# Mutations in a minibinder against uroporphyrin-III C-methyltransferase

The target was a bacterial uroporphyrin-III C-methyltransferase.

Target sequence: MTLMLKRVYDAPGPEDGFRVLVDRLWPRGVSKEAAKVDLWLKEVAPSPDLRKFFNHDPERWEEFRSLYTKELEANSAVDTIRERMREGDVTLVYAARDRAINHAAVLAAFIERSGEVR

Starting binder sequence: GPNMTFEEMVDFVEGPVADEVYEQFERYARARLAAAGQDDLDALTTNEVYDLLDEFIDEYWANQ

This is the structural model for those sequences.
Amino acid sequence: MTLMLKRVYDAPGPEDGFRVLVDRLWPRGVSKEAAKVDLWLKEVAPSPDLRKFFNHDPERWEEFRSLYTKELEANSAVDTIRERMREGDVTLVYAARDRAINHAAVLAAFIERSGEVR
Amino acid sequence: GPNMTFEEMVDFVEGPVADEVYEQFERYARARLAAAGQDDLDALTTNEVYDLLDEFIDEYWANQ
Repeated sequence: MTLMLKRVYDAPGPEDGFRVLVDRLWPRGVSKEAAKVDLWLKEVAPSPDLRKFFNHDPERWEEFRSLYTKELEANSAVDTIRERMREGDVTLVYAARDRAINHAAVLAAFIERSGEVR
Repeated sequence: GPNMTFEEMVDFVEGPVADEVYEQFERYARARLAAAGQDDLDALTTNEVYDLLDEFIDEYWANQ
């Protein structure tokens, strides 16, 4: 089963499987019908304090990744994504413009690392 | 802040949020400023917008 990332503004496709929105607020300019989100899982988004710390600053990206990974280690909502991955492909959906420097990328890497047992 | 409108600050802080959510937050922020005797959302700093938004989000989700 595959875990993928897609911006909410990219067209949904059947290859996406189960689509999970991982932002804490609904994104601008896309209806629920158009987004085809199957689950809105706001509970996995970074904490308010961590978002304020990061402040979209590329110089804080590495520290953000580390701190958010620690939040995810303690976040049982991640298990909802893992359970869906046992049933089929899953796409994490996000609104951020930067496709590499965003919290959804950290979440995906966290899930893939924790799924790769030594 | 001096170079951004309130809407621009929200977009910077949180990203592009749905219009309904933005309108609810704007209303929340105006009520909070009015309680403090203020009425200019554009005078807020981005740090103040972060704090207001986090309070709003906590209340928003608590009431769902």

All structures and outcomes below are computational predictions, and none was tested experimentally.

Step 1. The starting binder, the first parent, received two loop mutations, P to A at position 16 and A to S at position 18. P16 had rested against target R28 and A18 against target W26, each also forming a backbone-to-backbone hydrogen bond with its partner. The variant's predicted affinity sank below the parent's. It could not be placed reliably on the target, and the effects of the two mutations could not be separated.

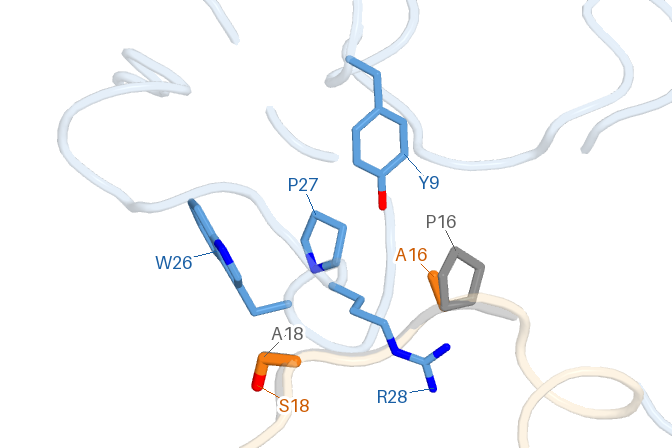
P16A and A18S overlaid on the parent's pose, with old side chains in gray, new ones in orange and target Y9, W26, P27 and R28 in blue. In every panel, a dashed line is a polar contact in that particular model; the text counts only contacts that most of the models share.

Step 2. In the binder's third helix, I was changed to V at position 57, where isoleucine had packed against target R24 and L25. The model suggested higher affinity than before, and the variant became the parent. Valine touched the same residues, so the contacts did not explain the gain; its smaller side chain may have fitted more comfortably.

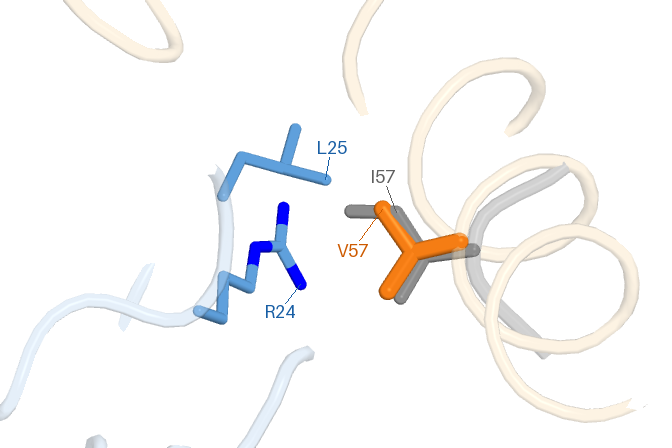
I57V beside target R24 and L25.

Step 3. A was changed to M at position 18, the binder loop residue lying against target W26. With this mutation introduced, the modelled complex was weaker. Methionine kept both the packing and the backbone hydrogen bond, but binder P16 no longer packed against target R28, suggesting that the extra bulk shifted the loop.

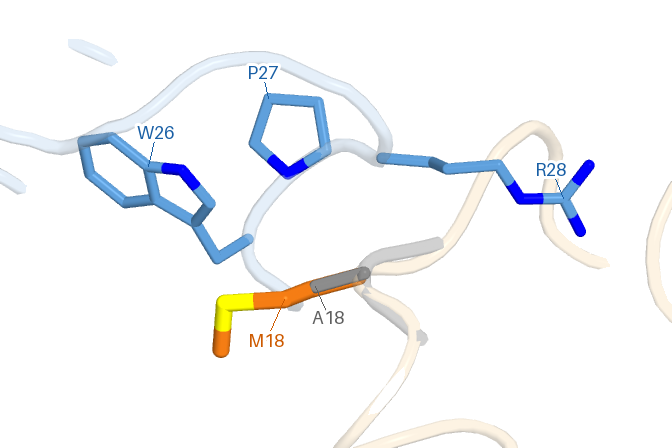
A18M with target W26, P27 and R28.

Step 4. E to L at position 14 was combined with A to L at position 18. E14, in the binder's first helix, had packed against target R24 and L25 and formed salt bridges with R24 and R51; binder A18 had contacted target W26. The variant was expected to fall far short of the parent in binding. No dependable complex emerged, plausibly because leucine cannot form salt bridges, although bulk at position 18 may have contributed.

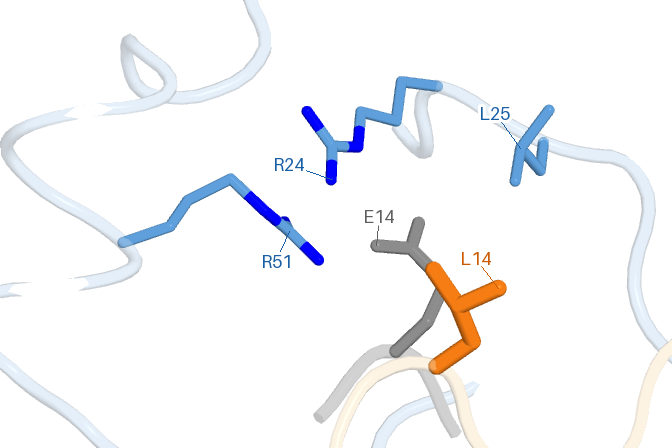
E14L overlaid on the parent's pose, near target R24, L25 and R51.

Step 5. L was changed to Q at position 53, a third-helix residue that had only grazed target R24 and L25. For this variant, predicted binding deteriorated sharply, and the binder's placement became uncertain. Such slight contact hardly explained the loss. The leucine may instead have supported the binder's hydrophobic core, where a polar amide would be costly.

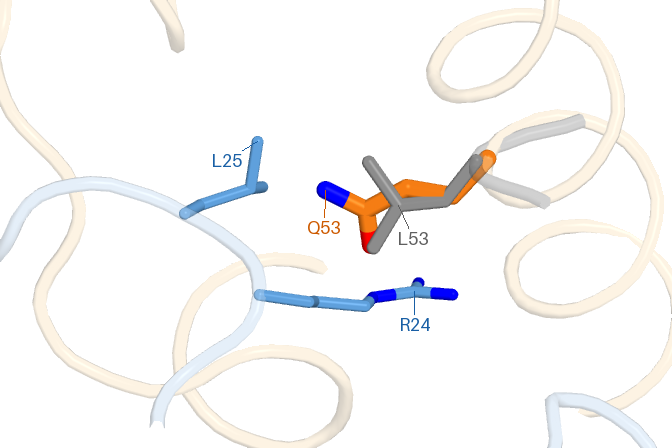
L53Q near target R24 and L25.

Step 6. P was changed to Q at position 16, where the binder's loop met target R28. The variant's computed affinity dropped below the parent's. Glutamine preserved the backbone hydrogen bond and the packing, leaving no lost contact to blame. It may have given up proline's rigidity without adding a compensating interaction.

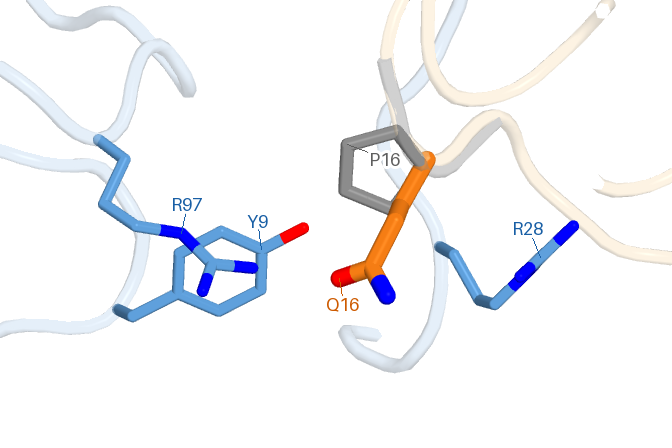
P16Q with target Y9, R28 and R97.

Step 7. E was changed to S at position 14, the binder residue bridging target R24 and R51. The model suggested much lower affinity than before and gave no trustworthy binding arrangement. Serine is short and uncharged, so this single mutation pointed to a need for glutamate's charge, its reach or both.

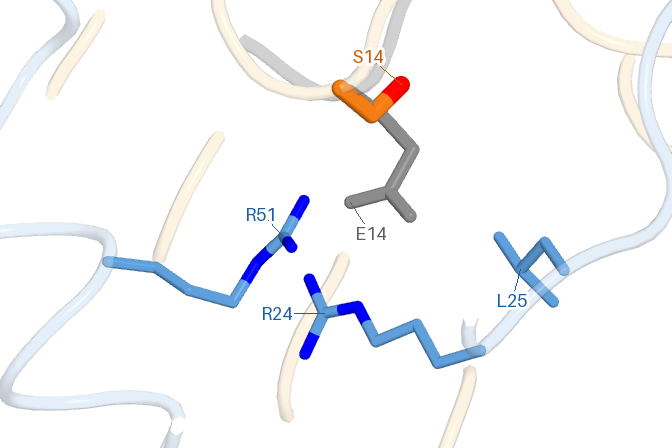
E14S overlaid on the parent's pose, near target R24, L25 and R51.

Step 8. Y to K at position 22 was paired with N to D at position 47. Binder Y22, in the second helix, had made no lasting target contact, while N47, in the third, had leaned on target K52. With both introduced, the complex was predicted to be far weaker, and its geometry was unresolved. Losing the aromatic ring might have destabilized the binder's fold, but neither mutation was tested alone.

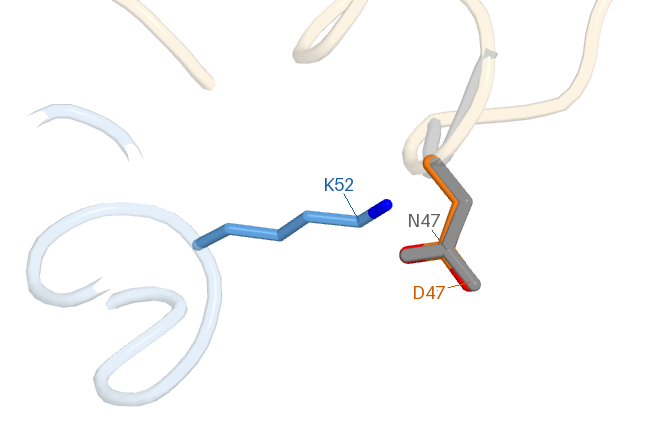
N47D overlaid on the parent's pose, beside target K52.

Step 9. F to S at position 12 was combined with W to F at position 61. F12, in the first helix, had packed against target N55 and H56, with a backbone hydrogen bond to H56. W61, in the third, had lain against target W40 and K42 and hydrogen-bonded to the backbone of target R24. Given these mutations, the variant was expected to bind far less well than the parent. No reliable pose was found. Serine lacks an aromatic surface and phenylalanine lacks tryptophan's ring NH, so either loss could have mattered.

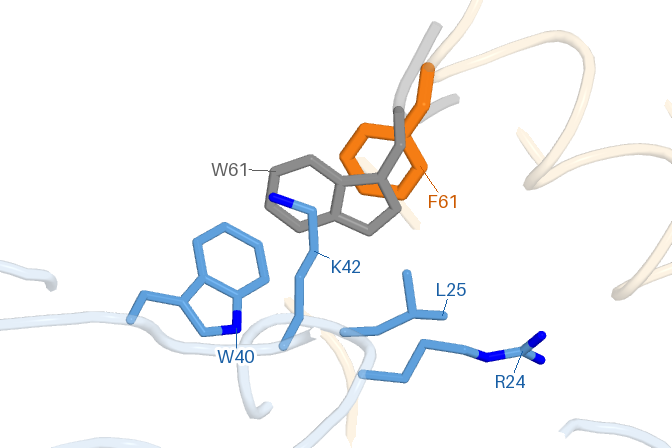
W61F among target R24, L25, W40 and K42.

Step 10. E was changed to D at position 14, keeping the charge that had paired with target R24 and R51. Predicted binding deteriorated greatly, with no well-defined complex. Aspartate is one methylene shorter, which suggested that charge alone was insufficient and that the carboxylate had to reach far enough to engage the arginines.

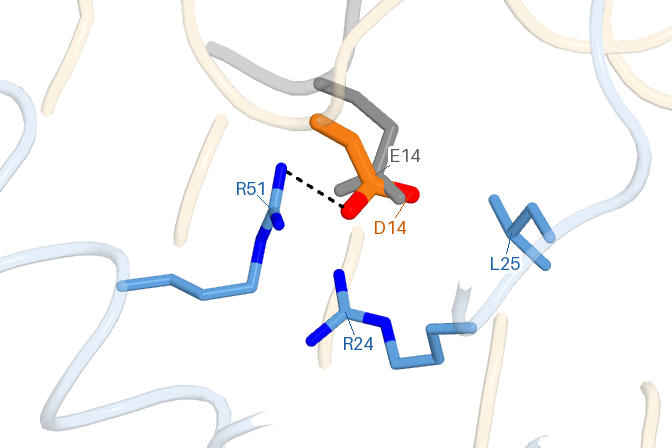
E14D with target R24, L25 and R51.

Step 11. V was changed to D at position 13, a first-helix residue whose backbone had hydrogen-bonded to target H56. The variant's predicted affinity sank far below the parent's, and its position on the target was uncertain. A backbone bond does not require valine, so the likelier cause was a charge introduced where the binder needed a hydrophobic side chain.

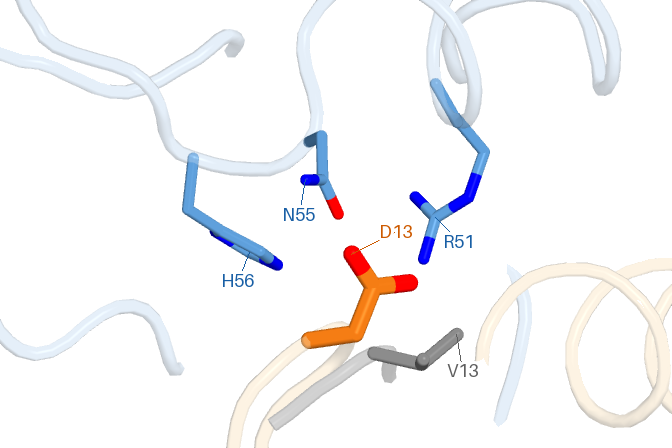
V13D overlaid on the parent's pose, near target R51, N55 and H56.

Step 12. In the second helix, V was changed to I at position 21, where valine had touched target L25. The model suggested that affinity rose, and this variant became the parent. Isoleucine reached target W26 as well as L25, its extra carbon probably covering this hydrophobic patch more fully. Elsewhere, binder D11 gained a salt bridge with target R97, while binder P16 lost its packing against target R28.

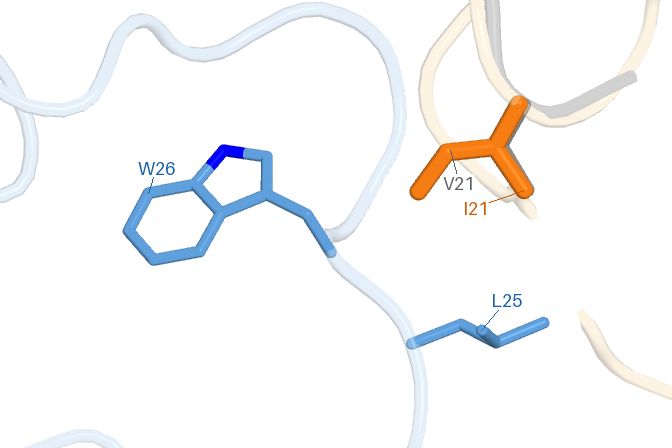
V21I beside target L25 and W26.

Step 13. P was changed to D at position 16. In the current parent, proline lay against target Y9 and hydrogen-bonded to the backbone of target R28. When aspartate was introduced, the computed complex was weaker. Only the backbone bond remained, suggesting that the short acid gave up proline's packing without finding a charged partner.

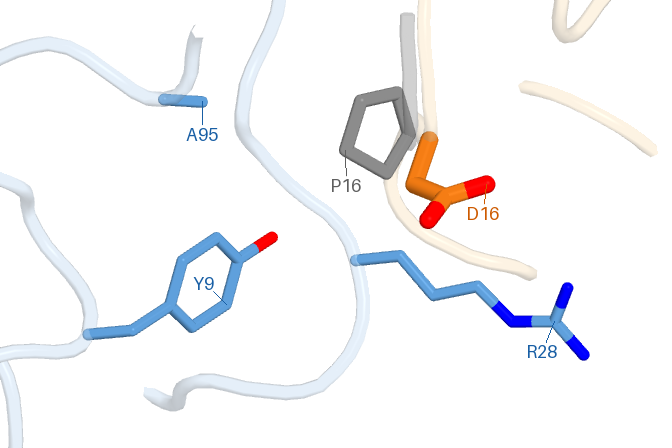
P16D with target Y9, R28 and A95.

Step 14. E was changed to R at position 14, reversing the charge facing target R24 and R51. The variant was expected to fall far short of the parent in binding, and no credible arrangement emerged. Repulsion among the arginines was plausible, although the earlier substitutions here suggested that losing glutamate was damaging enough.

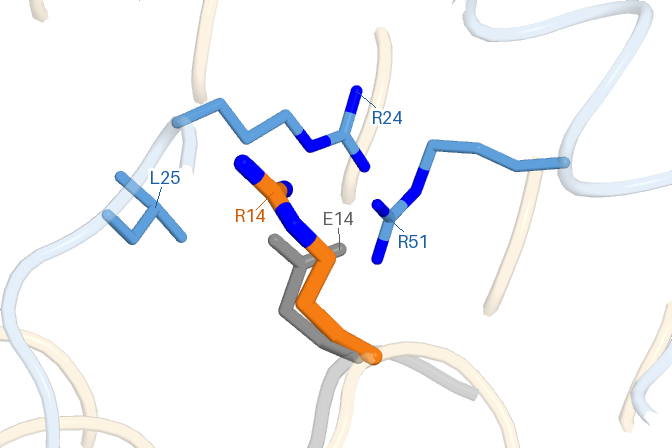
E14R overlaid on the parent's pose, near target R24, L25 and R51.

Step 15. V was changed to Y at position 13, which had engaged target H56 through its backbone. For this variant, modelled binding declined. Tyrosine kept that bond, added a backbone hydrogen bond to target R51 and packed against target R51 and K52. However, binder N47 lost contact with target K52, and binder Y50 lost its hydrogen bond to target N55. The large ring probably made its contacts at the third helix's expense.

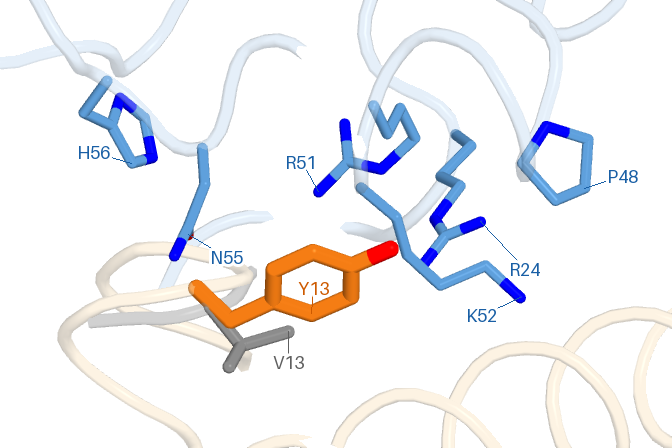
V13Y among target R24, P48, R51, K52, N55 and H56.

Step 16. F was changed to N at position 12, where the ring had rested on target N55 and H56. The variant's predicted affinity fell far below the parent's, with no settled pose. As may have happened with serine in step 9, a small polar residue seemed unable to replace phenylalanine's packing, whether against the target or within the binder.

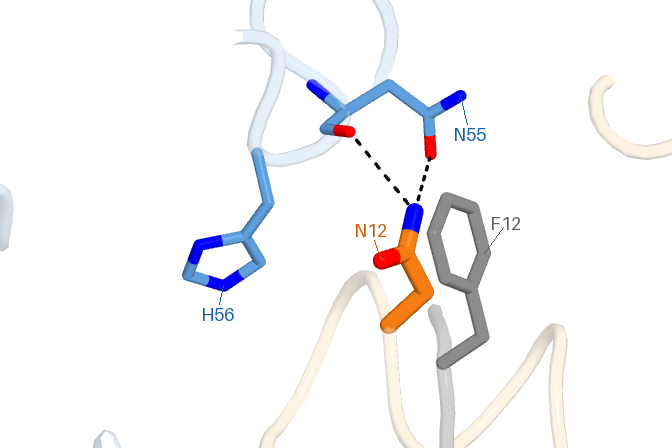
F12N beside target N55 and H56.

Step 17. A to S at position 18 was paired with W to Y at position 61. The alanine had contacted target W26, and the tryptophan target W40, K42 and the R24 backbone. The model suggested much lower affinity and could not place the binder reliably. Both smaller aromatics at position 61 had now accompanied large losses, hinting at a preference for tryptophan, but each had come with a second mutation.

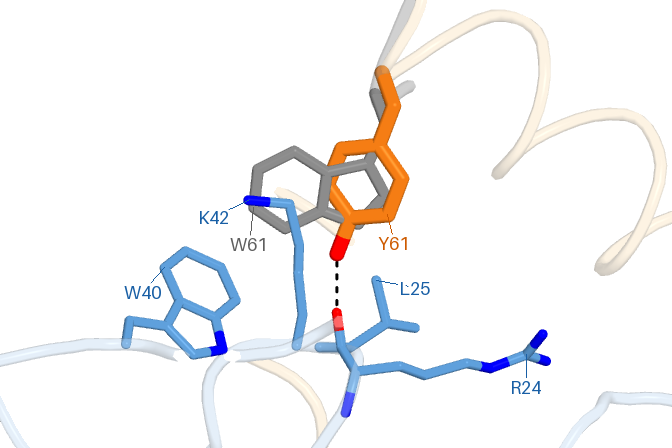
W61Y among target R24, L25, W40 and K42.

Step 18. D to N at position 11 was combined with P to E at position 16. D11, in the first helix, had formed a salt bridge with target R97, while P16 had contacted target Y9 and the R28 backbone. With both introduced, the predicted complex was tighter, and the variant became the parent. Binder N11 made no persistent target contact, but E16 kept the backbone bond, packed against target R28 and took over the bridge to R97. Glutamate plausibly supplied both the charge that glutamine lacked and the reach that aspartate lacked, although its contribution was not isolated.

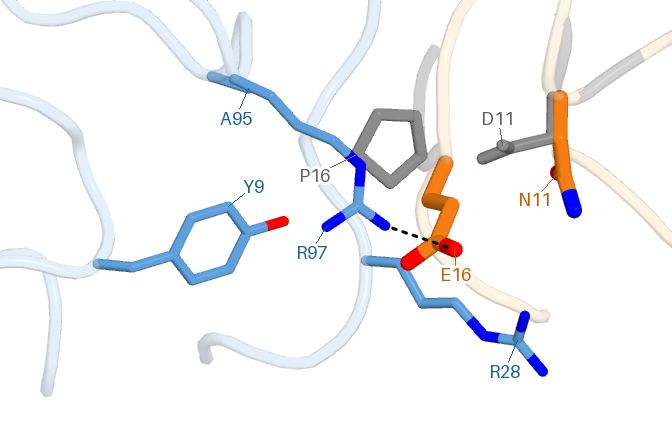
P16E and D11N with target Y9, R28, A95 and R97.

Step 19. In the first helix, E was changed to L at position 7, which had formed a salt bridge with target R28. The variant was expected to roughly equal the parent in binding, and the parent was retained. Leucine made no stable target contact, so the bridge probably contributed little, as is common for ion pairs exposed to water.

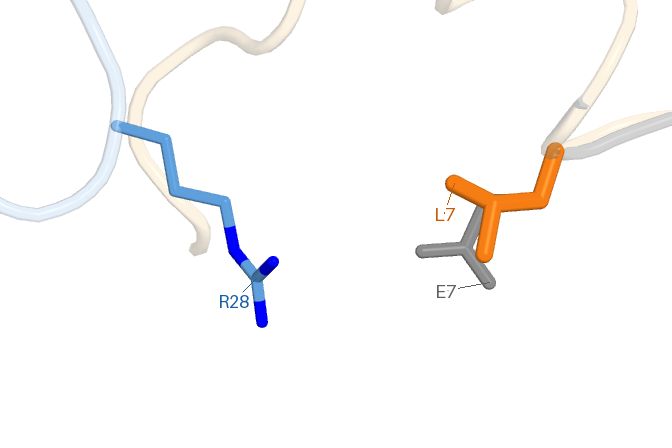
E7L near target R28.

The best design came from step 18 and was predicted to bind far better than the starting binder. It carried D to N at position 11, P to E at position 16, V to I at position 21 and I to V at position 57.

Final binder sequence: GPNMTFEEMVNFVEGEVADEIYEQFERYARARLAAAGQDDLDALTTNEVYDLLDEFVDEYWANQ

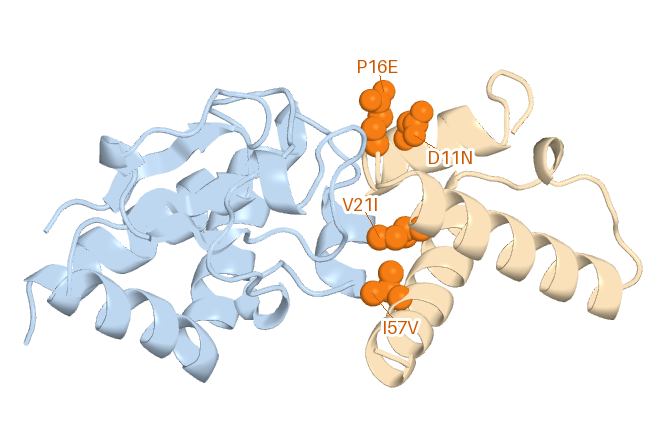
The final complex, with the target in pale blue, the binder in pale orange and side chains that differ from the start as orange spheres.

Overall, the predictions favored a binder that covered target L25 and W26 with hydrophobic side chains and met the surrounding arginines with acids of sufficient length. The clearest requirement was glutamate at binder position 14, bridging target R24 and R51; even aspartate did not substitute. The adjoining binder loop paired its backbone with target W26 and R28, and fared best with a small alanine at position 18 and glutamate at position 16, the latter tested only alongside N11. Around target L25, one-carbon adjustments helped in either direction, with the larger isoleucine preferred at binder position 21 and the smaller valine at position 57.

The predictions also favored keeping binder F12 against target N55 and H56 and, less certainly, binder W61 against target W40 and K42. Binder Y50, D51 and D54 added polar contacts with target N55, K52 and R24, respectively, but were never varied. Disfavored changes included shortening, neutralizing or reversing the acid at binder position 14, adding bulk at positions 13 or 18, and replacing binder F12, V13 or L53 with polar residues, even where the original side chain had little contact with the target.